The target was cobalamin biosynthesis protein CbiG from an unclassified Mesorhizobium, possibly a single domain of it.

Target sequence: MELGEAMIIAGIGCRRAAGVEEILAAVRATLDHYQVAPERLAALATGSIKTGEPGIIEAAKQLNVPLKLVSSVELTKADNHALSVSERSLELTGVGSLSEAAALGAGGAGARLLGVRLAVGSVTCALAQTDGEISR

Starting nanobody, numbered sequentially rather than by an antibody scheme: QVQLQESGGGLVQAGGSLRLSCAVSGIAASSALMYWYRQAPGKQRELVAIILRSGKTLYADSAKGRFTISRDNTKNTVYLQMDNLKPEDTAVYYCNAQRGLASYWGQGTQVTVSS

Co-folded model of the target and the binder:
């Protein structure tokens, strides 16, 4: 049996429009926290309602990775496997953790979170790993 | 060659203050995202504070209201002013610079807060 290279997806949530530097800071701190080498980062992900957020788009460019936008349907499915749950987030967004749900949604059916999201300033960031077979 | 060197650690009583320094060479500190991290024995390294290239500062919850990160571009040095220190602040404190895809670490400076 062959195992493909695992892809790491960084899911991004923010409470208010965050600048590119704040998003980069959050991604870098989260990669360090989980001891993930930066070259293993395959994509940023966020909810599709964040289309046109210039900070997230620019952060993906500077990290040299694609930005994946996850539909509300996909977020809801992925939220069933999130590690963090906020009752207020559920009421406002329909998901317990936008960053965790986005990372899982972009990673697909085999995705697993490396751990709970981290909050850095106004940005939350979570990392999901795929088994490589789905994402390659 | 980029080099970060922390200093200013030491032994201090609870309620006291310390100022840590991170001397940067090889790049301008203002061209990088500059971080302070800390790691207590047997614990995972944790973020303390960030100063962005713009000069905007961000803090972990444990540091808010007590710690202040700043940057002196003339001396190419980043500081962490730590006030009202508590025994749980005991750790090795690390300076980190992120520039593009590159990450640079100092060797750390020990802070010990006695009760």
């Amino acid at each position: 049996m062959e195992l493909g290279e695992a892809m790491i997806i960084a899911g991004i949530g923010c409470r208010r429009a965050a600048g590119v530097e704040e998003i980069l800071a959050a991604v870098r701190a989260t990669l360090d926290h989980y001891q993930v080498a930066p070259e293993r980062l395959a994509a940023l992900a966020t909810g599709s309602i964040k289309t046109g957020e210039p900070g997230i788009i620019e952060a993906a460019k500077q990290l040299n990775v694609p930005l994946k936008l996850v539909s509300s349907v996909e977020l809801t499915k992925a939220d069933n496997h999130a590690l963090s749950v906020s009752e207020r987030s559920l009421e406002l967004t329909g998901v317990g953790s936008l960053s965790e749900a986005a990372a899982l949604g972009a990673g697909g059916a085999g995705a697993r979170l490396l751990g709970v999201r981290l909050a850095v300033g106004s940005v939350t960031c979570a990392l999901a790993q795929t088994d490589g077979e789905i994402s390659r | 060659q980029v080099q970060l060197q922390e200093s200013g650690g030491g032994l201090v009583q609870a309620g006291g203050s310390l100022r840590l320094s991170c001397a940067v060479s090889g790049i301008a500190a203002s061209s990088a995202l500059m971080y302070w991290y800390r790691q207590a024995p047997g614990k995972q390294r944790e973020l303390v504070a960030i100063i962005l290239r713009s000069g905007k500062t961000l803090y972990a919850d444990s540091a808010k209201g007590r710690f202040t990160i700043s940057r002196d571009n003339t001396k190419n040095t980043v500081y962490l002013q730590m006030d009202n220190l508590k025994p749980e602040d005991t750790a090795v404190y690390y300076c980190n610079a992120q520039r593009g895809l590159a990450s640079y670490w100092g060797q750390g400076t020990q802070v010990t807060v006695s009760s």

Every structure and outcome described here was computed, and none was measured.

The first variant carried L52I in the binder's CDR2, where leucine rested against target E21. The edit was predicted to be detrimental to binding relative to the starting design, the initial reference. Isoleucine still touched E21, but hydrogen bonds from binder Y35 to the target A25 backbone and from the binder S54 backbone to E21 disappeared. Branching nearer the backbone may have displaced these neighbours.

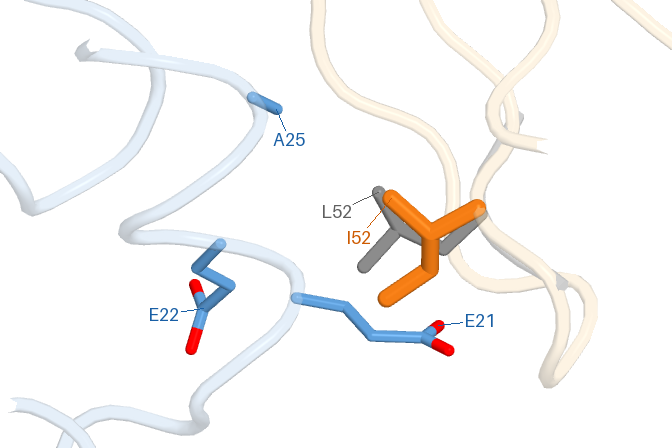
Binder edit L52I, with the old side chain gray, the new one orange, and target E21, E22 and A25 blue. Throughout, dashed lines are the polar contacts of just the one model drawn; the text counts only contacts that most of the models share.

S54N in CDR2 was paired with L101V in CDR3. The old residues made backbone hydrogen bonds to target E21 and R28, respectively. Predicted binding trailed that of the reference by a wide margin. The complex could not be modelled reliably, and neither edit could be blamed individually.

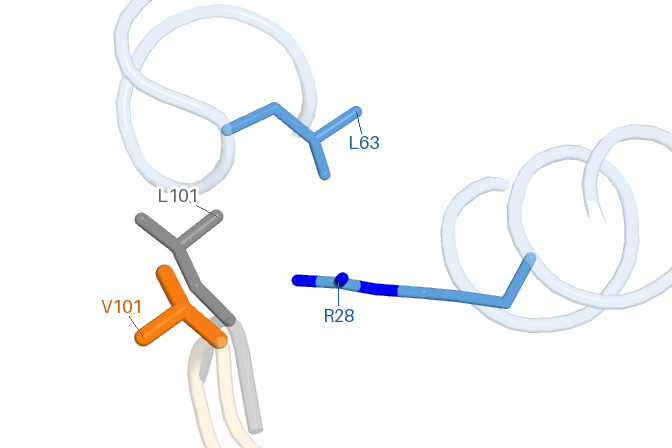
Binder edit L101V with target R28 and L63.

R53T and S54K came together in CDR2. Binder R53 lay against target E21 and formed a salt bridge with it, and both old residues bonded to E21 through their backbones. The variant was expected to gain affinity and became the reference. T53 kept the packing and backbone bond and replaced the salt bridge with a side-chain hydrogen bond, while K54 only grazed E21. A short hydroxyl side chain may suit this carboxylate, although the comparison did not separate the edits.

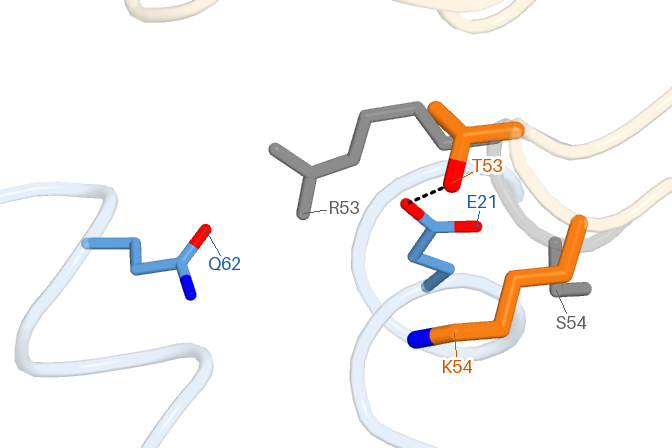
Binder edits R53T and S54K with target E21 and Q62.

T53N replaced that threonine, which held target E21 through both backbone and side chain. Much weaker binding was computed. Asparagine kept the backbone bond and packing but made no side-chain hydrogen bond, and binder L33 lost contact with E21. Binder L52 gained contact with target E22, and binder K54 gained a backbone bond to E21, but these apparently could not make up for a well-placed hydroxyl.

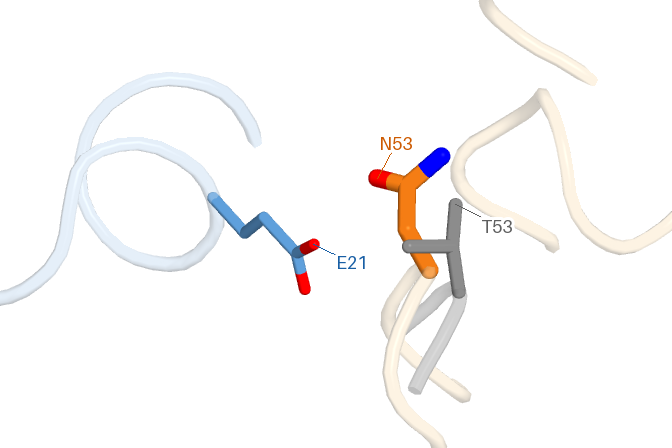
Binder edit T53N beside target E21.

L101W enlarged a CDR3 leucine that only brushed target R28, Q62 and L63. For predicted binding the edit was about neutral, and it was not kept. Tryptophan settled against L63, suggesting that there was room for a large ring but little to gain from it.

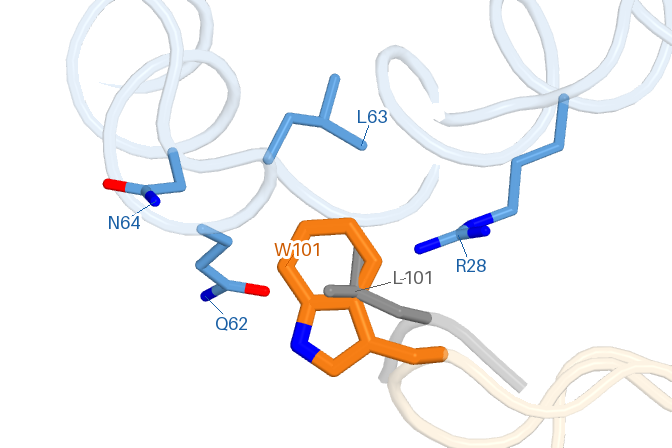
Binder edit L101W with target R28, Q62, L63 and N64.

Y35D changed a CDR1 tyrosine in light contact with the target's helical residues L24, A25 and R28. Modelled binding fell far behind that of the reference, and no dependable binding geometry emerged. The tyrosine may have filled useful space, or a carboxylate may have been costly to bury beside nonpolar L24 and A25.

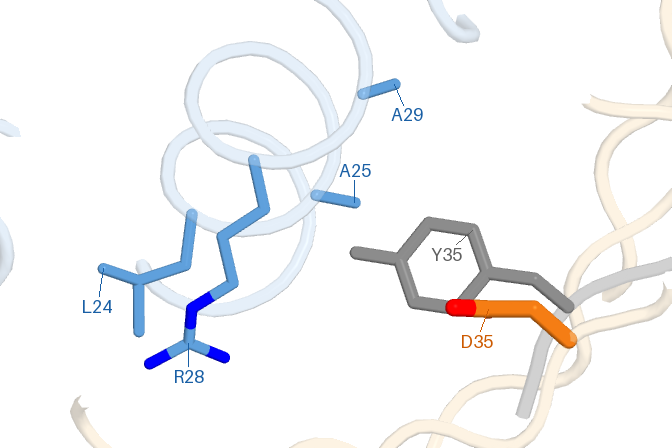
Binder edit Y35D with target L24, A25, R28 and A29.

T53D and L101V altered the threonine bonded to target E21 and the leucine skimming target R28, Q62 and L63. The variant was predicted to lose much of its affinity, and its placement on the target was uncertain. Repulsion between aspartate and E21 was plausible, but L101V had also appeared in an earlier poor variant and was never tested alone.

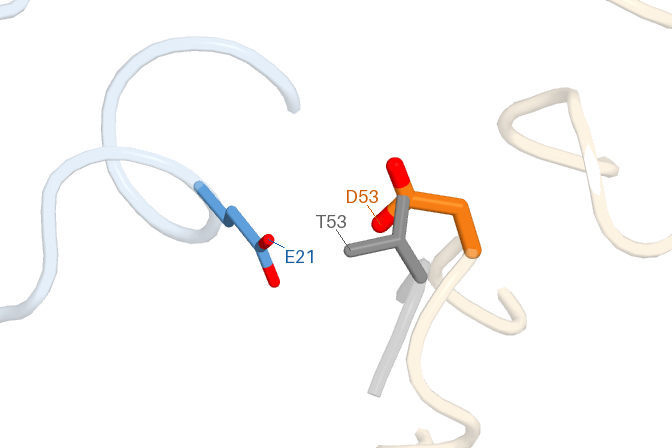
Binder edit T53D beside target E21.

L33K was combined with Y35D in CDR1. Binder L33 sat against target E21, L24 and A25, while Y35 lightly met L24, A25 and R28. Far weaker binding was computed, with no trustworthy arrangement of the complex. Because Y35D alone had already caused a large loss, the result said little about lysine at position 33.

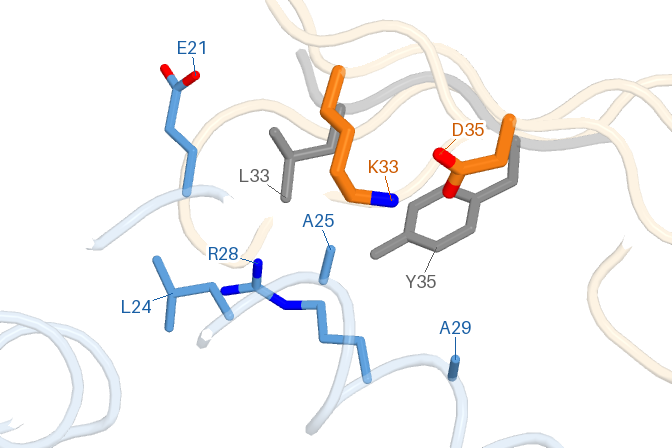
Binder edits L33K and Y35D with target E21, L24, A25, R28 and A29.

Y35R put a positive charge in place of the same tyrosine near target L24, A25 and R28. The edit was strongly detrimental to predicted binding and left the contacts unresolved. Since both charges fared badly, the likelier problem was loss of the ring, or charge of either sign against this partly nonpolar patch.

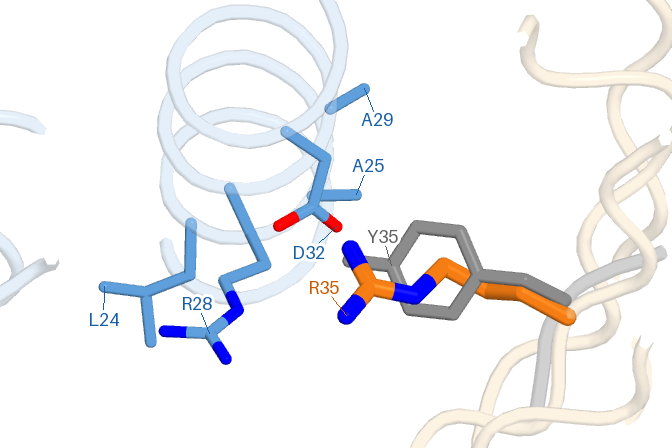
Binder edit Y35R with target L24, A25, R28, A29 and D32.

L58N replaced a CDR2 leucine that made glancing contact with target E22, V120 and G121. Predicted binding fell short of the reference's. Asparagine did lie against V120, but its polar amide was probably a poor partner for that hydrophobic strand residue.

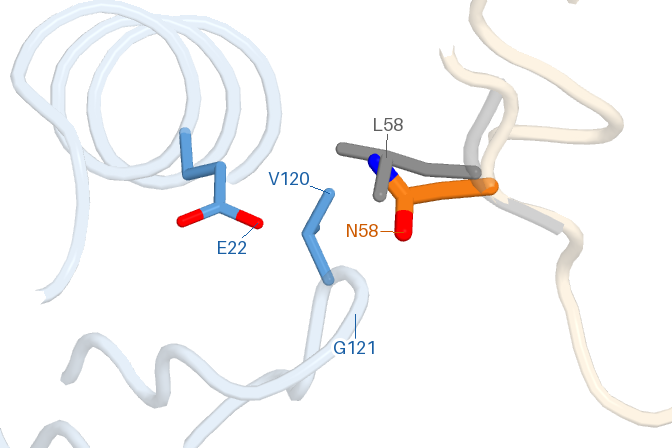
Binder edit L58N with target E22, V120 and G121.

L33I reshaped the CDR1 leucine resting on target E21, L24 and A25. The variant was expected to bind more tightly, and it became the reference, with R53T and S54K retained. Isoleucine kept close contact only with E21, so the contacts did not explain the gain.

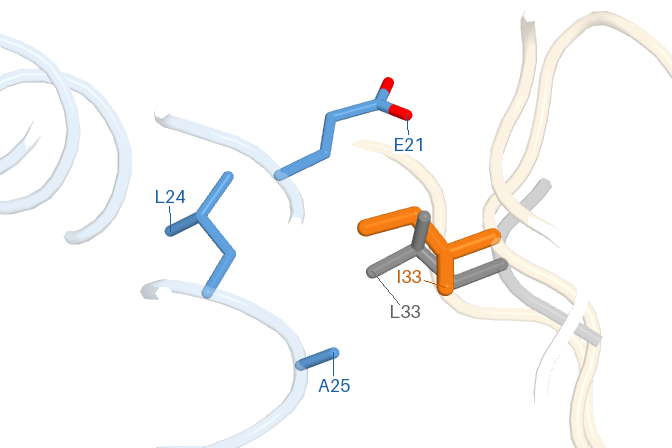
Binder edit L33I with target E21, L24 and A25.

T53F put an aromatic ring where threonine had been hydrogen-bonded to target E21. The calculation gave much weaker binding and no credible placement of the nanobody. Phenylalanine lacks the hydroxyl and may also have been too bulky so close to the glutamate.

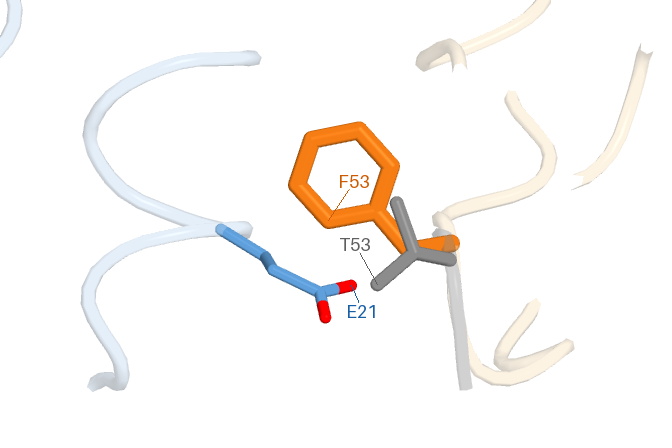
Binder edit T53F beside target E21.

T53R exchanged the same threonine, with its packing and hydrogen bonds to target E21, for the original arginine. The edit was predicted to be highly detrimental. Arginine recovered its salt bridge and kept the backbone bond and packing, so complementary charge was apparently worth less here than threonine's compact fit. This isolated the value of T53, at least in a binder carrying I33 and K54.

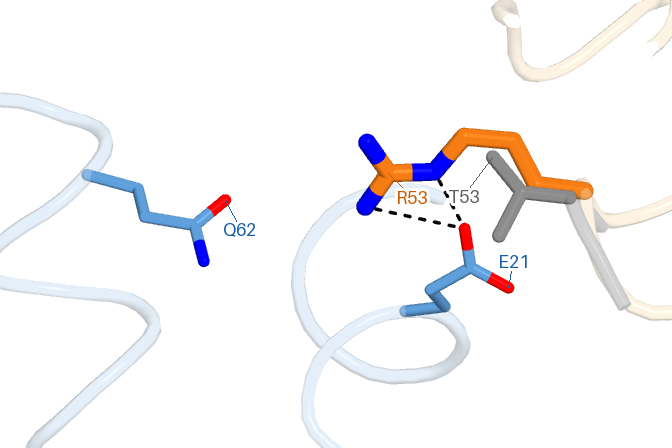
Binder edit T53R with target E21 and Q62.

L58V shortened the leucine at the fringe of target E22, V120 and G121. Modelled binding resembled that of the reference, which stayed in place. Valine made closer contact with V120, while binder framework residue W105 lost contact with target D32, and the changes may have offset each other.

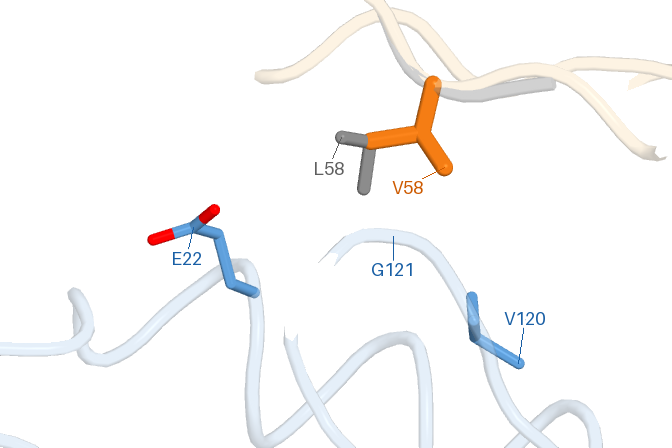
Binder edit L58V with target E22, V120 and G121.

L58I moved the branch point of that leucine, still only loosely touching target E22, V120 and G121. The variant was predicted to gain affinity and was carried forward as the reference. Isoleucine nestled against V120 and binder K56 gained packing with E22, although binder W105 again left target D32. Asparagine and valine had also reached V120, so that contact alone was insufficient. Isoleucine probably offered a better combination of nonpolar bulk and shape.

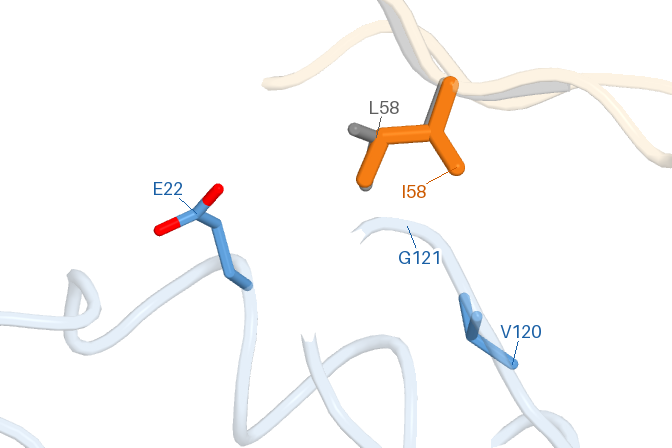
Binder edit L58I with target E22, V120 and G121.

K56R in CDR2 was paired with L101Y in CDR3. Binder K56 lay against target E22 in a salt bridge, close to the like charge of target R15, and binder L101 now rested on target L63. Weaker binding was computed. R56 kept the salt bridge but lost the packing, while Y101 contacted target Q62, L63 and N64 and hydrogen-bonded to the Q62 backbone. Either edit could have caused the loss, which came despite tyrosine's broader contact.

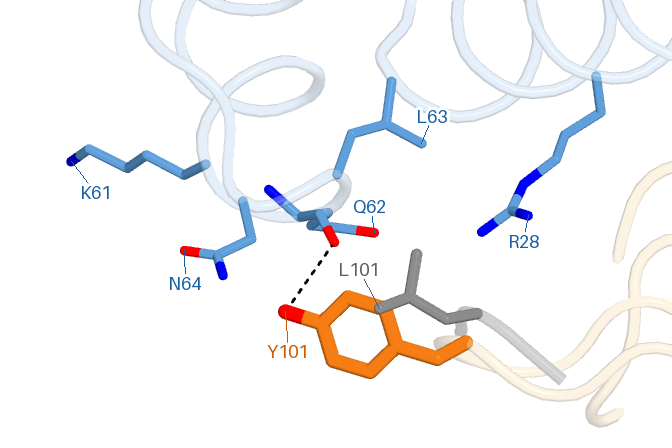
Binder edit L101Y with target R28, K61, Q62, L63 and N64.

The best design overall carried L33I, R53T, S54K and L58I. Its interface was modelled with confidence, and its predicted binding was far better than that of the starting nanobody.

Final sequence: QVQLQESGGGLVQAGGSLRLSCAVSGIAASSAIMYWYRQAPGKQRELVAIILTKGKTIYADSAKGRFTISRDNTKNTVYLQMDNLKPEDTAVYYCNAQRGLASYWGQGTQVTVSS

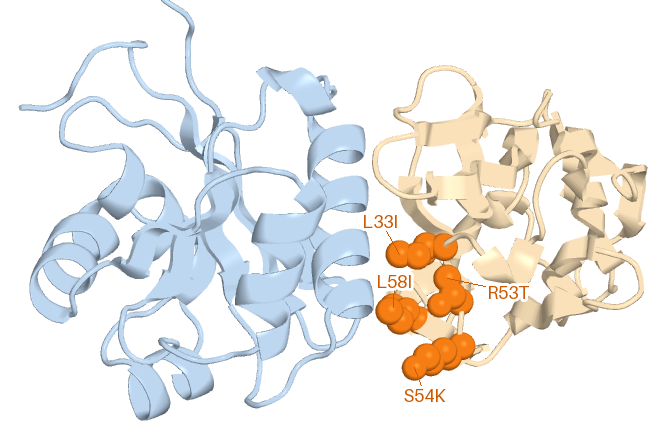
The final complex, with the target pale blue, the binder pale orange, and the side chains changed by L33I, R53T, S54K and L58I as orange spheres.

The predictions favored a binder that held the target's helical E21 and E22 with CDR2. Threonine at binder position 53 was the clearest preference, bonding to E21 through backbone and hydroxyl while binder I33 and L52 lay against the same glutamate. Binder K56 supplied a positive partner for E22. Nonpolar contacts came from binder Y35 and I50 on target A25, binder L47 and I58 on target V120, and binder L101 on target L63, where tryptophan was also tolerated. Unedited binder residues completed the modelled interface: Q98 and S103 hydrogen-bonded to target R28, Y37 and R45 met target D32 by packing and a salt bridge, and Q44 bonded to the target H33 backbone.

The predictions argued against charge at binder position 35, against asparagine, phenylalanine or arginine at 53, and against a polar amide at 58. Among the aliphatic residues they favored a particular shape at each site: isoleucine at 33 and 58, but leucine at 52.